Biochemist: The target is a lipoprotein from Alphaproteobacteria: MEIAMKPYAAIALFTALSIIAGCAPSQERFLAAREVLRGSEKARQYALSACVKKLSSAKDLKAGAILMDTSEKRAPRLACSRIVEAIRSRRLQYSDLVKLEQGRITPEMVKMIQGR

The starting nanobody, numbered sequentially along its chain, is: DVQLVESGGGLVQAGGSLGLSCAASGTIFRIIVMGWYRQAPGKQREMVATSILGVLTKYADSAKGRFTISRDNAKNTVYLQMNSLKPEDTAVYYCNYLIVTASGNINEYWGQGTQVTVSS

In silico complex, binder last:
Amino acid sequence: MEIAMKPYAAIALFTALSIIAGCAPSQERFLAAREVLRGSEKARQYALSACVKKLSSAKDLKAGAILMDTSEKRAPRLACSRIVEAIRSRRLQYSDLVKLEQGRITPEMVKMIQGR
Amino acid sequence: DVQLVESGGGLVQAGGSLGLSCAASGTIFRIIVMGWYRQAPGKQREMVATSILGVLTKYADSAKGRFTISRDNAKNTVYLQMNSLKPEDTAVYYCNYLIVTASGNINEYWGQGTQVTVSS
């Protein structure tokens, strides 16, 4: 079943996929995605589903699985749920995305992905 | 705590080679990331190469094919072999470690930097 996406769900989805790809969206798009995720359970579910679909096809899940102490099969859903929640809750800041775009992994990013 | 010791910088002619090293010492439970970054005057610090948990290696596009990151886990040391150097590789090079300490904290450490200068 194709997801019939509302404009606000598309914003949340695009932002999540950009973060997974290591690309920083614009600050405006990131902040809009945060507000959409805060205000809509449907948007959270769409973003989660799309993130899981994208990450499940990724070829470099091993590092993430090790960090999360889980299997490569289970890692996409676990990572995606934590990323979406971190955006919604303001734990993940735009400055973190800029650092990720520069190839940098911070202590706070590791704690976030570990559920700590 | 943890200290980083960088070495290997210097002056080299274009087309030449240099090896950098960075050793971590102190109370280390696990090293998550070992990496090299560089910063040229007036530019932002940029990633050159990283090794993540020994299972994922990433290079900047400008470094691919010329630079090689490697590690000696017994010595907690990361290396950067730089070949076919160009004047645009001139920068201060910094090692960067992301480490789980014995207390379970996750900390980021940076070296003080070593100058690499490539003359034309």
């Amino acid at each position: 079943m194709e997801i019939a996406m509302k404009p606000y769900a598309a914003i949340a989805l695009f932002t999540a996929l950009s973060i997974i790809a290591g690309c920083a969206p614009s600050q405006e798009r990131f902040l809009a995605a945060r507000e959409v995720l805060r205000g809509s359970e449907k948007a959270r579910q769409y973003a989660l589903s799309a993130c899981v679909k994208k990450l499940s096809s990724a070829k470099d899940l091993k590092a993430g699985a090790i960090l999360m102490d889980t299997s490569e099969k289970r890692a996409p859903r676990l990572a995606c749920s934590r990323i979406v929640e971190a955006i919604r809750s303001r734990r993940l800041q735009y400055s973190d995305l800029v650092k990720l775009e520069q190839g940098r992994i911070t202590p706070e990013m590791v704690k976030m992905i570990q559920g700590r | 705590d943890v200290q980083l010791v960088e070495s290997g910088g210097g002056l080299v002619q274009a087309g030449g080679s240099l090896g950098l090293s960075c050793a971590a010492s102190g109370t280390i439970f696990r090293i998550i990331v070992m990496g090299w970054y560089r910063q040229a005057p007036g530019k932002q610090r940029e990633m050159v190469a990283t090794s993540i948990l020994g299972v994922l290696t990433k290079y900047a596009d400008s470094a691919k094919g010329r630079f090689t990151i490697s590690r000696d886990n017994a010595k907690n040391t990361v290396y950067l072999q730089m070949n076919s150097l160009k004047p645009e590789d001139t920068a201060v090079y910094y090692c960067n470690y992301l480490i789980v300490t014995a207390s379970g904290n996750i900390n980021e450490y940076w070296g003080q930097g070593t100058q690499v200068t490539v003359s034309s």

Structural biologist: Every structure and outcome here comes from prediction, and no affinity has been measured.

Biochemist: What does L56S+I106V do to the nanobody?

Structural biologist: Predicted affinity is essentially unchanged, so the starting design stays. In CDR2, S56 hydrogen-bonds to target D60, where leucine packed. In CDR3, V106 keeps isoleucine's contacts with target P107 and V110 and adds K111.

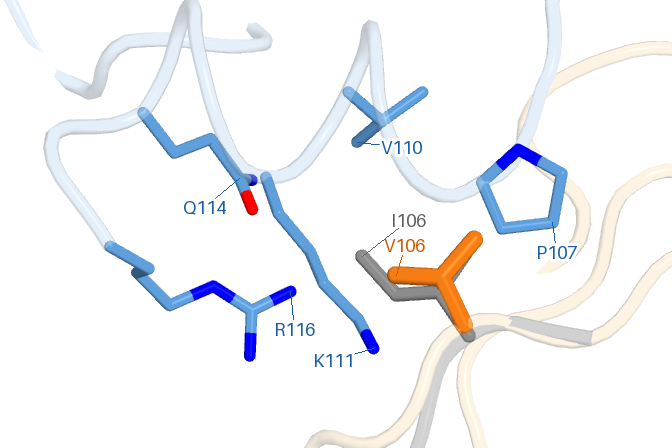
I106V beside target P107, V110 and K111, with the old side chain gray, the new one orange and target residues blue. In every panel, a dashed line is a polar contact in that particular model; the text follows the consensus of the predictions, so the two can differ.

Biochemist: How does V55I+G104E fare?

Structural biologist: It brings a large predicted gain and becomes the best design so far. In CDR3, E104 keeps glycine's backbone hydrogen bond to target R116, adding a salt bridge to it and a hydrogen bond to Q114. The pose shifts: CDR2 position 55 leaves target K62, A63 and I66 to graze L55, A58, D60 and L61, while binder R30 gains target I66 and L67. Pairing an acid with arginine plausibly helps, but neither substitution is tested alone.

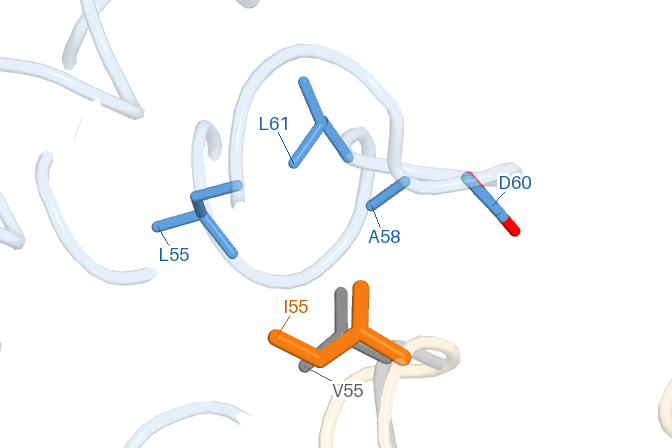
V55I near target L55, A58, D60 and L61, with the old binder laid onto the new pose.

Biochemist: What about K58L+I106W?

Structural biologist: Predicted affinity decreases sharply, and no reliable pose emerges. In the best design so far, K58 in CDR2 hydrogen-bonds to the backbone of target G22 and lies against E101 and G103. Leucine's side chain cannot donate that bond, and tryptophan may crowd target P107, V110 and K111. Either could be responsible.

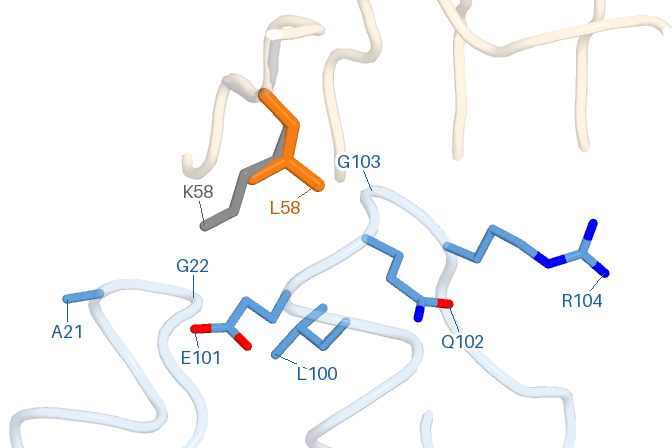
K58L near target G22, E101 and G103, with the variant laid onto the earlier pose.

Biochemist: And G54L+L98D?

Structural biologist: The pair is predicted to be very damaging, leaving the placement uncertain. G54 in CDR2 only brushes target D60, but leucine could restrict the loop's backbone. L98 in CDR3 sits at the edge of target I105 and V110, probably a poor environment for aspartate's charge.

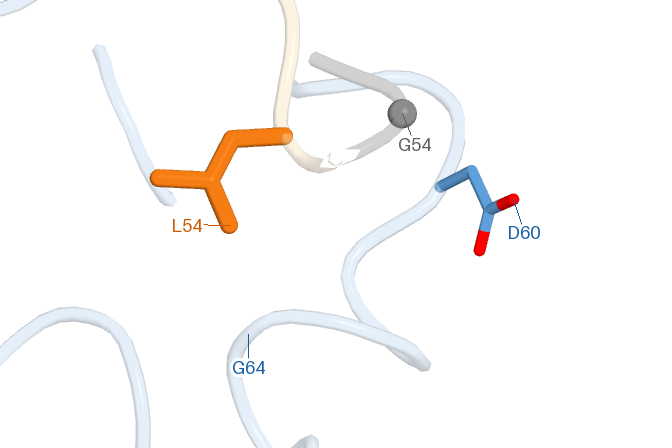
G54L near target D60 and G64, with the variant laid onto the earlier pose.

Biochemist: What happens with I31Y+L53D?

Structural biologist: It ranks far lower, without a dependable pose. L53 in CDR2 rests on target A63 and L67, nonpolar side chains that offer aspartate no partner. I31 in CDR1 makes only glancing contact with A63, though tyrosine's bulk could also matter.

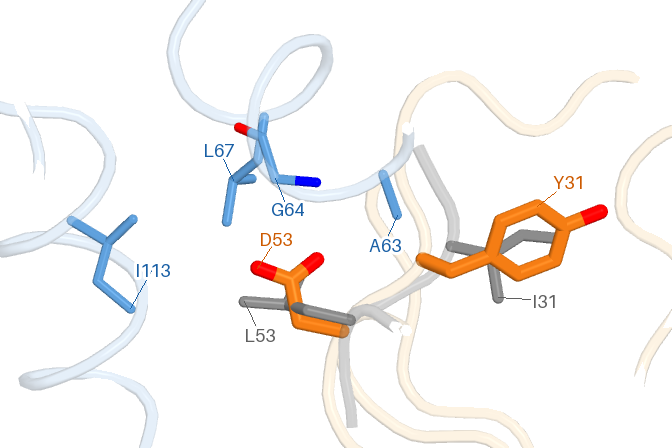
L53D and I31Y near target A63 and L67, with the variant laid onto the earlier pose.

Biochemist: How does L56A+L98V compare?

Structural biologist: The modelled interface deteriorates greatly. Since the earlier shift, L56 has packed against target A21, G22 and L100. Here the binder moves again, A56 meets target D60, V98 meets P107, and binder R30 loses target I66 and L67. Shortening these leucines may remove support for the higher-ranking pose.

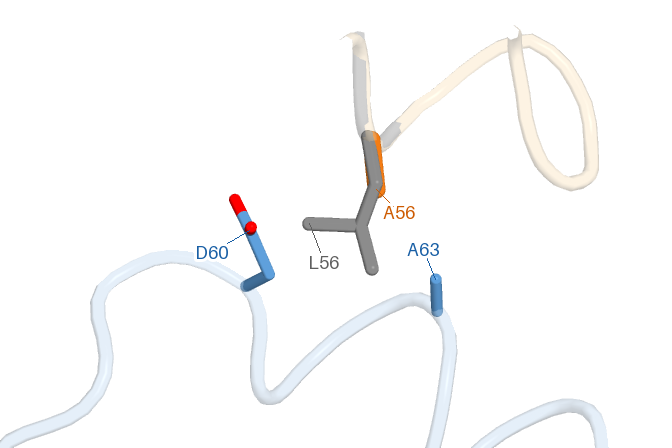
L56A near target D60 and A63, with the old binder laid onto the new pose.

Biochemist: What comes of I32M+I106L?

Structural biologist: There is a large predicted loss, and no trustworthy pose. I32 in CDR1 lay against target L67 and I105, and I106 against P107, V110 and K111. Both replacements are hydrophobic too, so shape may matter, but the contacts don't explain so large a drop.

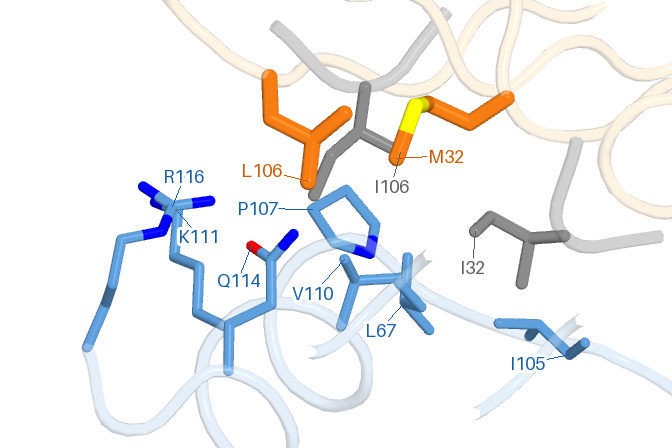
I106L and I32M with target L67, I105, P107, V110 and K111.

Biochemist: What about V33S+L98M?

Structural biologist: Predicted affinity increases, making this the best design so far. In CDR1, S33 gives up valine's faint contact with target I105, while M98 skims I105 and V110 much as leucine did. Binder R30 also loses target L67, and K58 stops packing against G22. These contacts don't account for the gain.

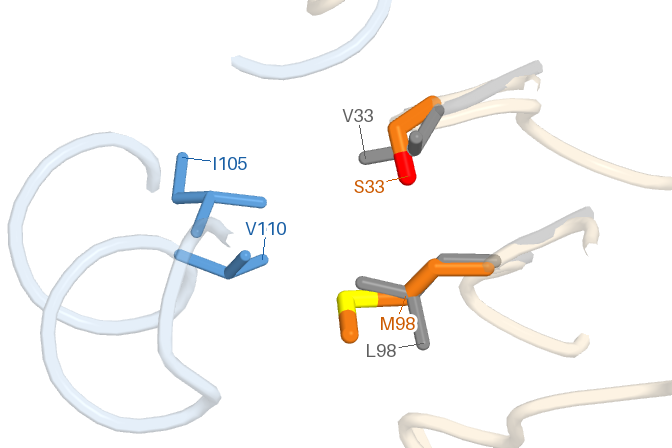
L98M and V33S near target I105 and V110.

Biochemist: And M98L+V100K?

Structural biologist: That candidate ranks much lower. V100 in CDR3 lightly touched target L67, V110 and Q114, whereas lysine finds no stable partner. The pose shifts, with L98 against target I105, T106 and P107, and binder I32 losing I105 and V110. A charge may suit this largely nonpolar patch poorly, though the reversion at 98 could contribute.

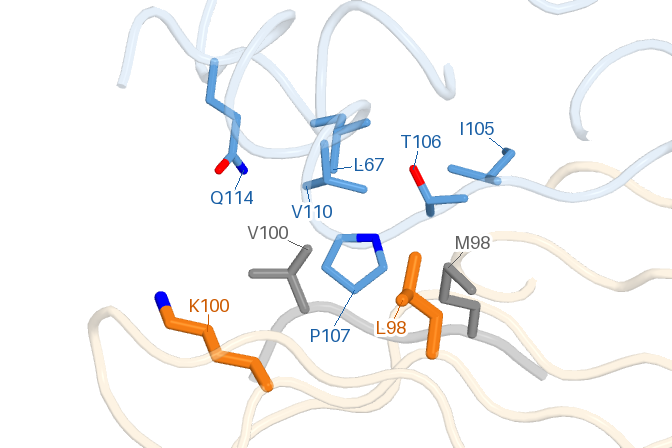
M98L and V100K near target L67, I105, P107 and V110.

Biochemist: How does F29S+L56I fare?

Structural biologist: The modelled interface improves, and this becomes the best design so far. I56 retains leucine's contacts with target A21, G22 and L100 and adds I20, suggesting that its branching fits this patch. In CDR1, S29 grazes target I66, where phenylalanine had no consistent contact. Binder V100 also settles against target L67. The credit cannot be divided between the substitutions.

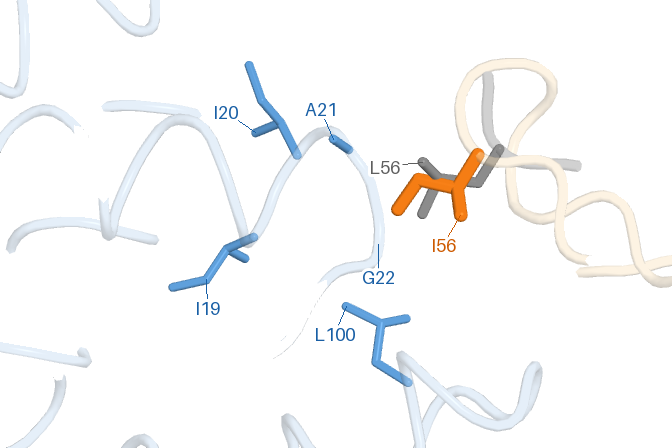
L56I beside target I20, A21, G22 and L100.

Biochemist: What does I56T+I106F do?

Structural biologist: Predicted affinity decreases. T56 trades isoleucine's hydrophobic packing for a hydrogen bond to the backbone of target I20, perhaps a poor exchange. F106 contacts the same target residues as isoleucine did. Elsewhere, binder T50 loses its hydrogen bond to the backbone of target G103, and E104 loses its backbone bond to R116.

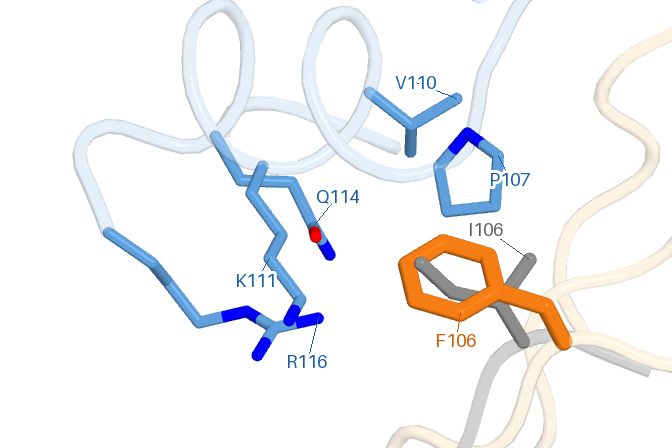
I106F beside target P107, V110 and K111.

Biochemist: What about I52R+E104L?

Structural biologist: It is predicted to be severely damaging, with no credible pose. I52 in CDR2 nestled against target G103 and I105, and arginine would bring a long, charged side chain there, near target R104. Leucine at binder position 104 can make neither glutamate's salt bridge to target R116 nor its hydrogen bond to Q114. Both are plausible causes.

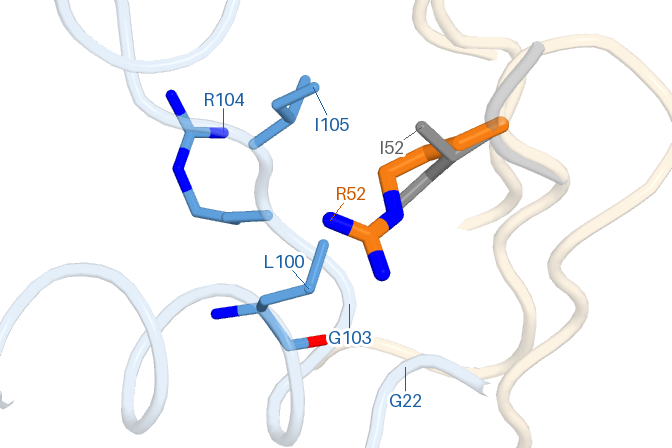
I52R near target G103, R104 and I105, with the variant laid onto the earlier pose.

Biochemist: And I56L+M98L?

Structural biologist: Restoring both leucines gives a predicted loss. L56 holds target G22 and L100 but lets go of I20 and A21. Position 98 stays peripheral, brushing target I105 and V110 instead of R104 and I105. The reduced packing fits a preference for isoleucine at 56, without isolating it.

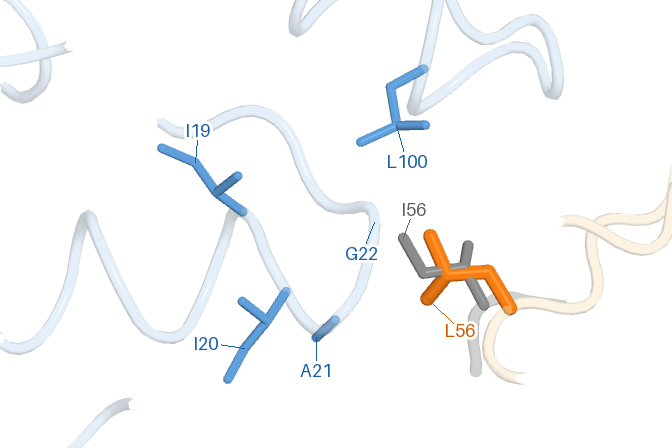
I56L near target I20, A21, G22 and L100.

Biochemist: How does I55K+I56T compare?

Structural biologist: It ranks far lower. The pose shifts, and position 55 moves from target L55 to I66. T56 leaves the patch around target I20 and L100 and merely skims K59, D60 and A63, while binder I32 loses target I105 and V110. Making both neighbors polar probably weakens CDR2's hydrophobic hold.

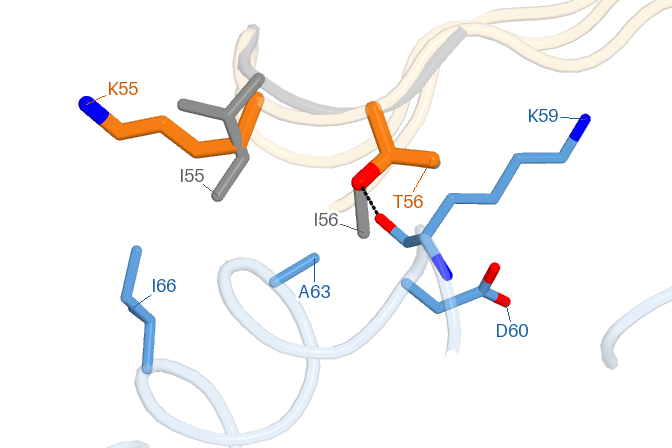
I56T and I55K near target K59, D60, A63 and I66, with the old binder laid onto the new pose.

Biochemist: What happens with I56L+I106P?

Structural biologist: Predicted affinity decreases steeply. L56 loses target I20, and P106 loses K111. Binder N105 gains a hydrogen bond to target R116, but E104 loses both its salt bridge there and its bond to Q114. Proline's constrained backbone may reshape CDR3 enough to displace the glutamate.

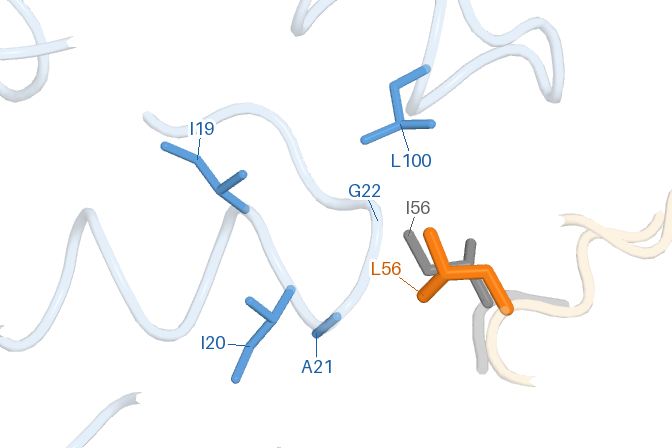
I56L beside target I20, A21, G22 and L100.

Biochemist: And I32T+I106M?

Structural biologist: The pair is predicted to be tolerated, ranking about level, and is not carried forward. T32 keeps target V110 and exchanges I105 for L67. M106 keeps target P107 and V110 and exchanges K111 for T106. E104 loses its backbone bond to target R116 but retains the salt bridge, which may help preserve the ranking.

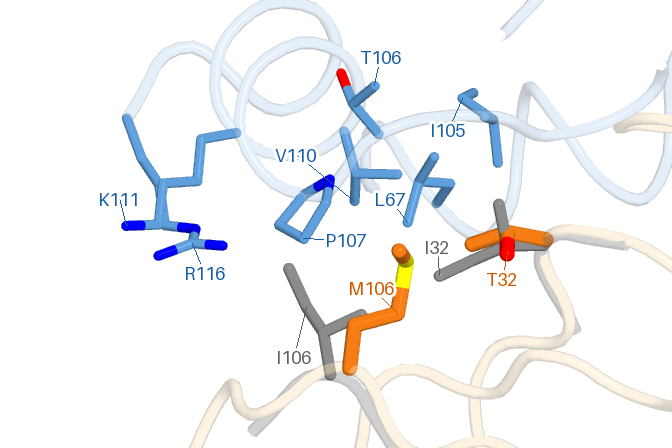
I106M and I32T with target L67, I105, T106, P107 and V110.

Biochemist: Which design is best overall?

Structural biologist: The one carrying F29S+V33S+V55I+L56I+L98M+G104E, which ranks far higher than the start and has a confidently predicted interface: DVQLVESGGGLVQAGGSLGLSCAASGTISRIISMGWYRQAPGKQREMVATSILGIITKYADSAKGRFTISRDNAKNTVYLQMNSLKPEDTAVYYCNYMIVTASENINEYWGQGTQVTVSS

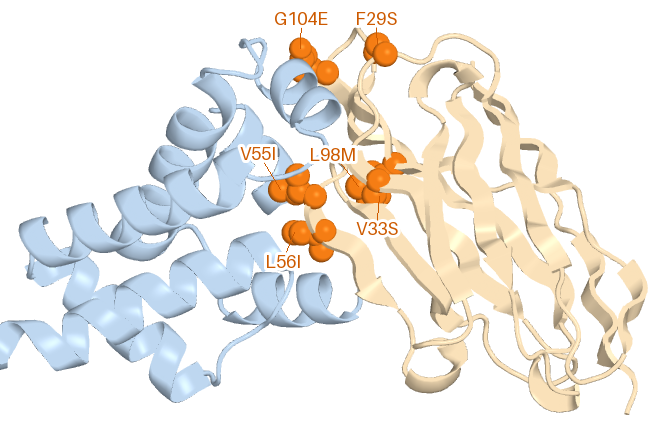
The whole final complex, with the target pale blue, the binder pale orange and side chains that differ from the start as orange spheres.

Biochemist: What does this target want from a binder?

Structural biologist: Because the substitutions come in pairs, individual preferences are inferences. The predictions favor a hydrophobic CDR2: I52 against target G103 and I105, L53 against A63 and L67, I55 against L55, and I56 against I20, A21, G22 and L100. Binder I32, V100 and I106 extend the packing over target L67, I105, P107 and V110, and R30 lies against I66 and L67.

Polar anchors accompany that packing. The predictions favor glutamate at 104 for target Q114 and R116, and keeping K58 and T50 for the backbones of target G22 and G103. In the final model, binder E108 also pairs with target R104, and framework N73 with D60.

They disfavor candidates with charges at binder positions 52, 53, 55, 98 or 100, alanine or threonine at 56 in the final pose, or leucine at 54, 58 or 104. At 106, valine and methionine appear in tolerated pairs, while aromatics, proline and even leucine appear only in lower-ranking ones, so hydrophobicity alone is an insufficient guide.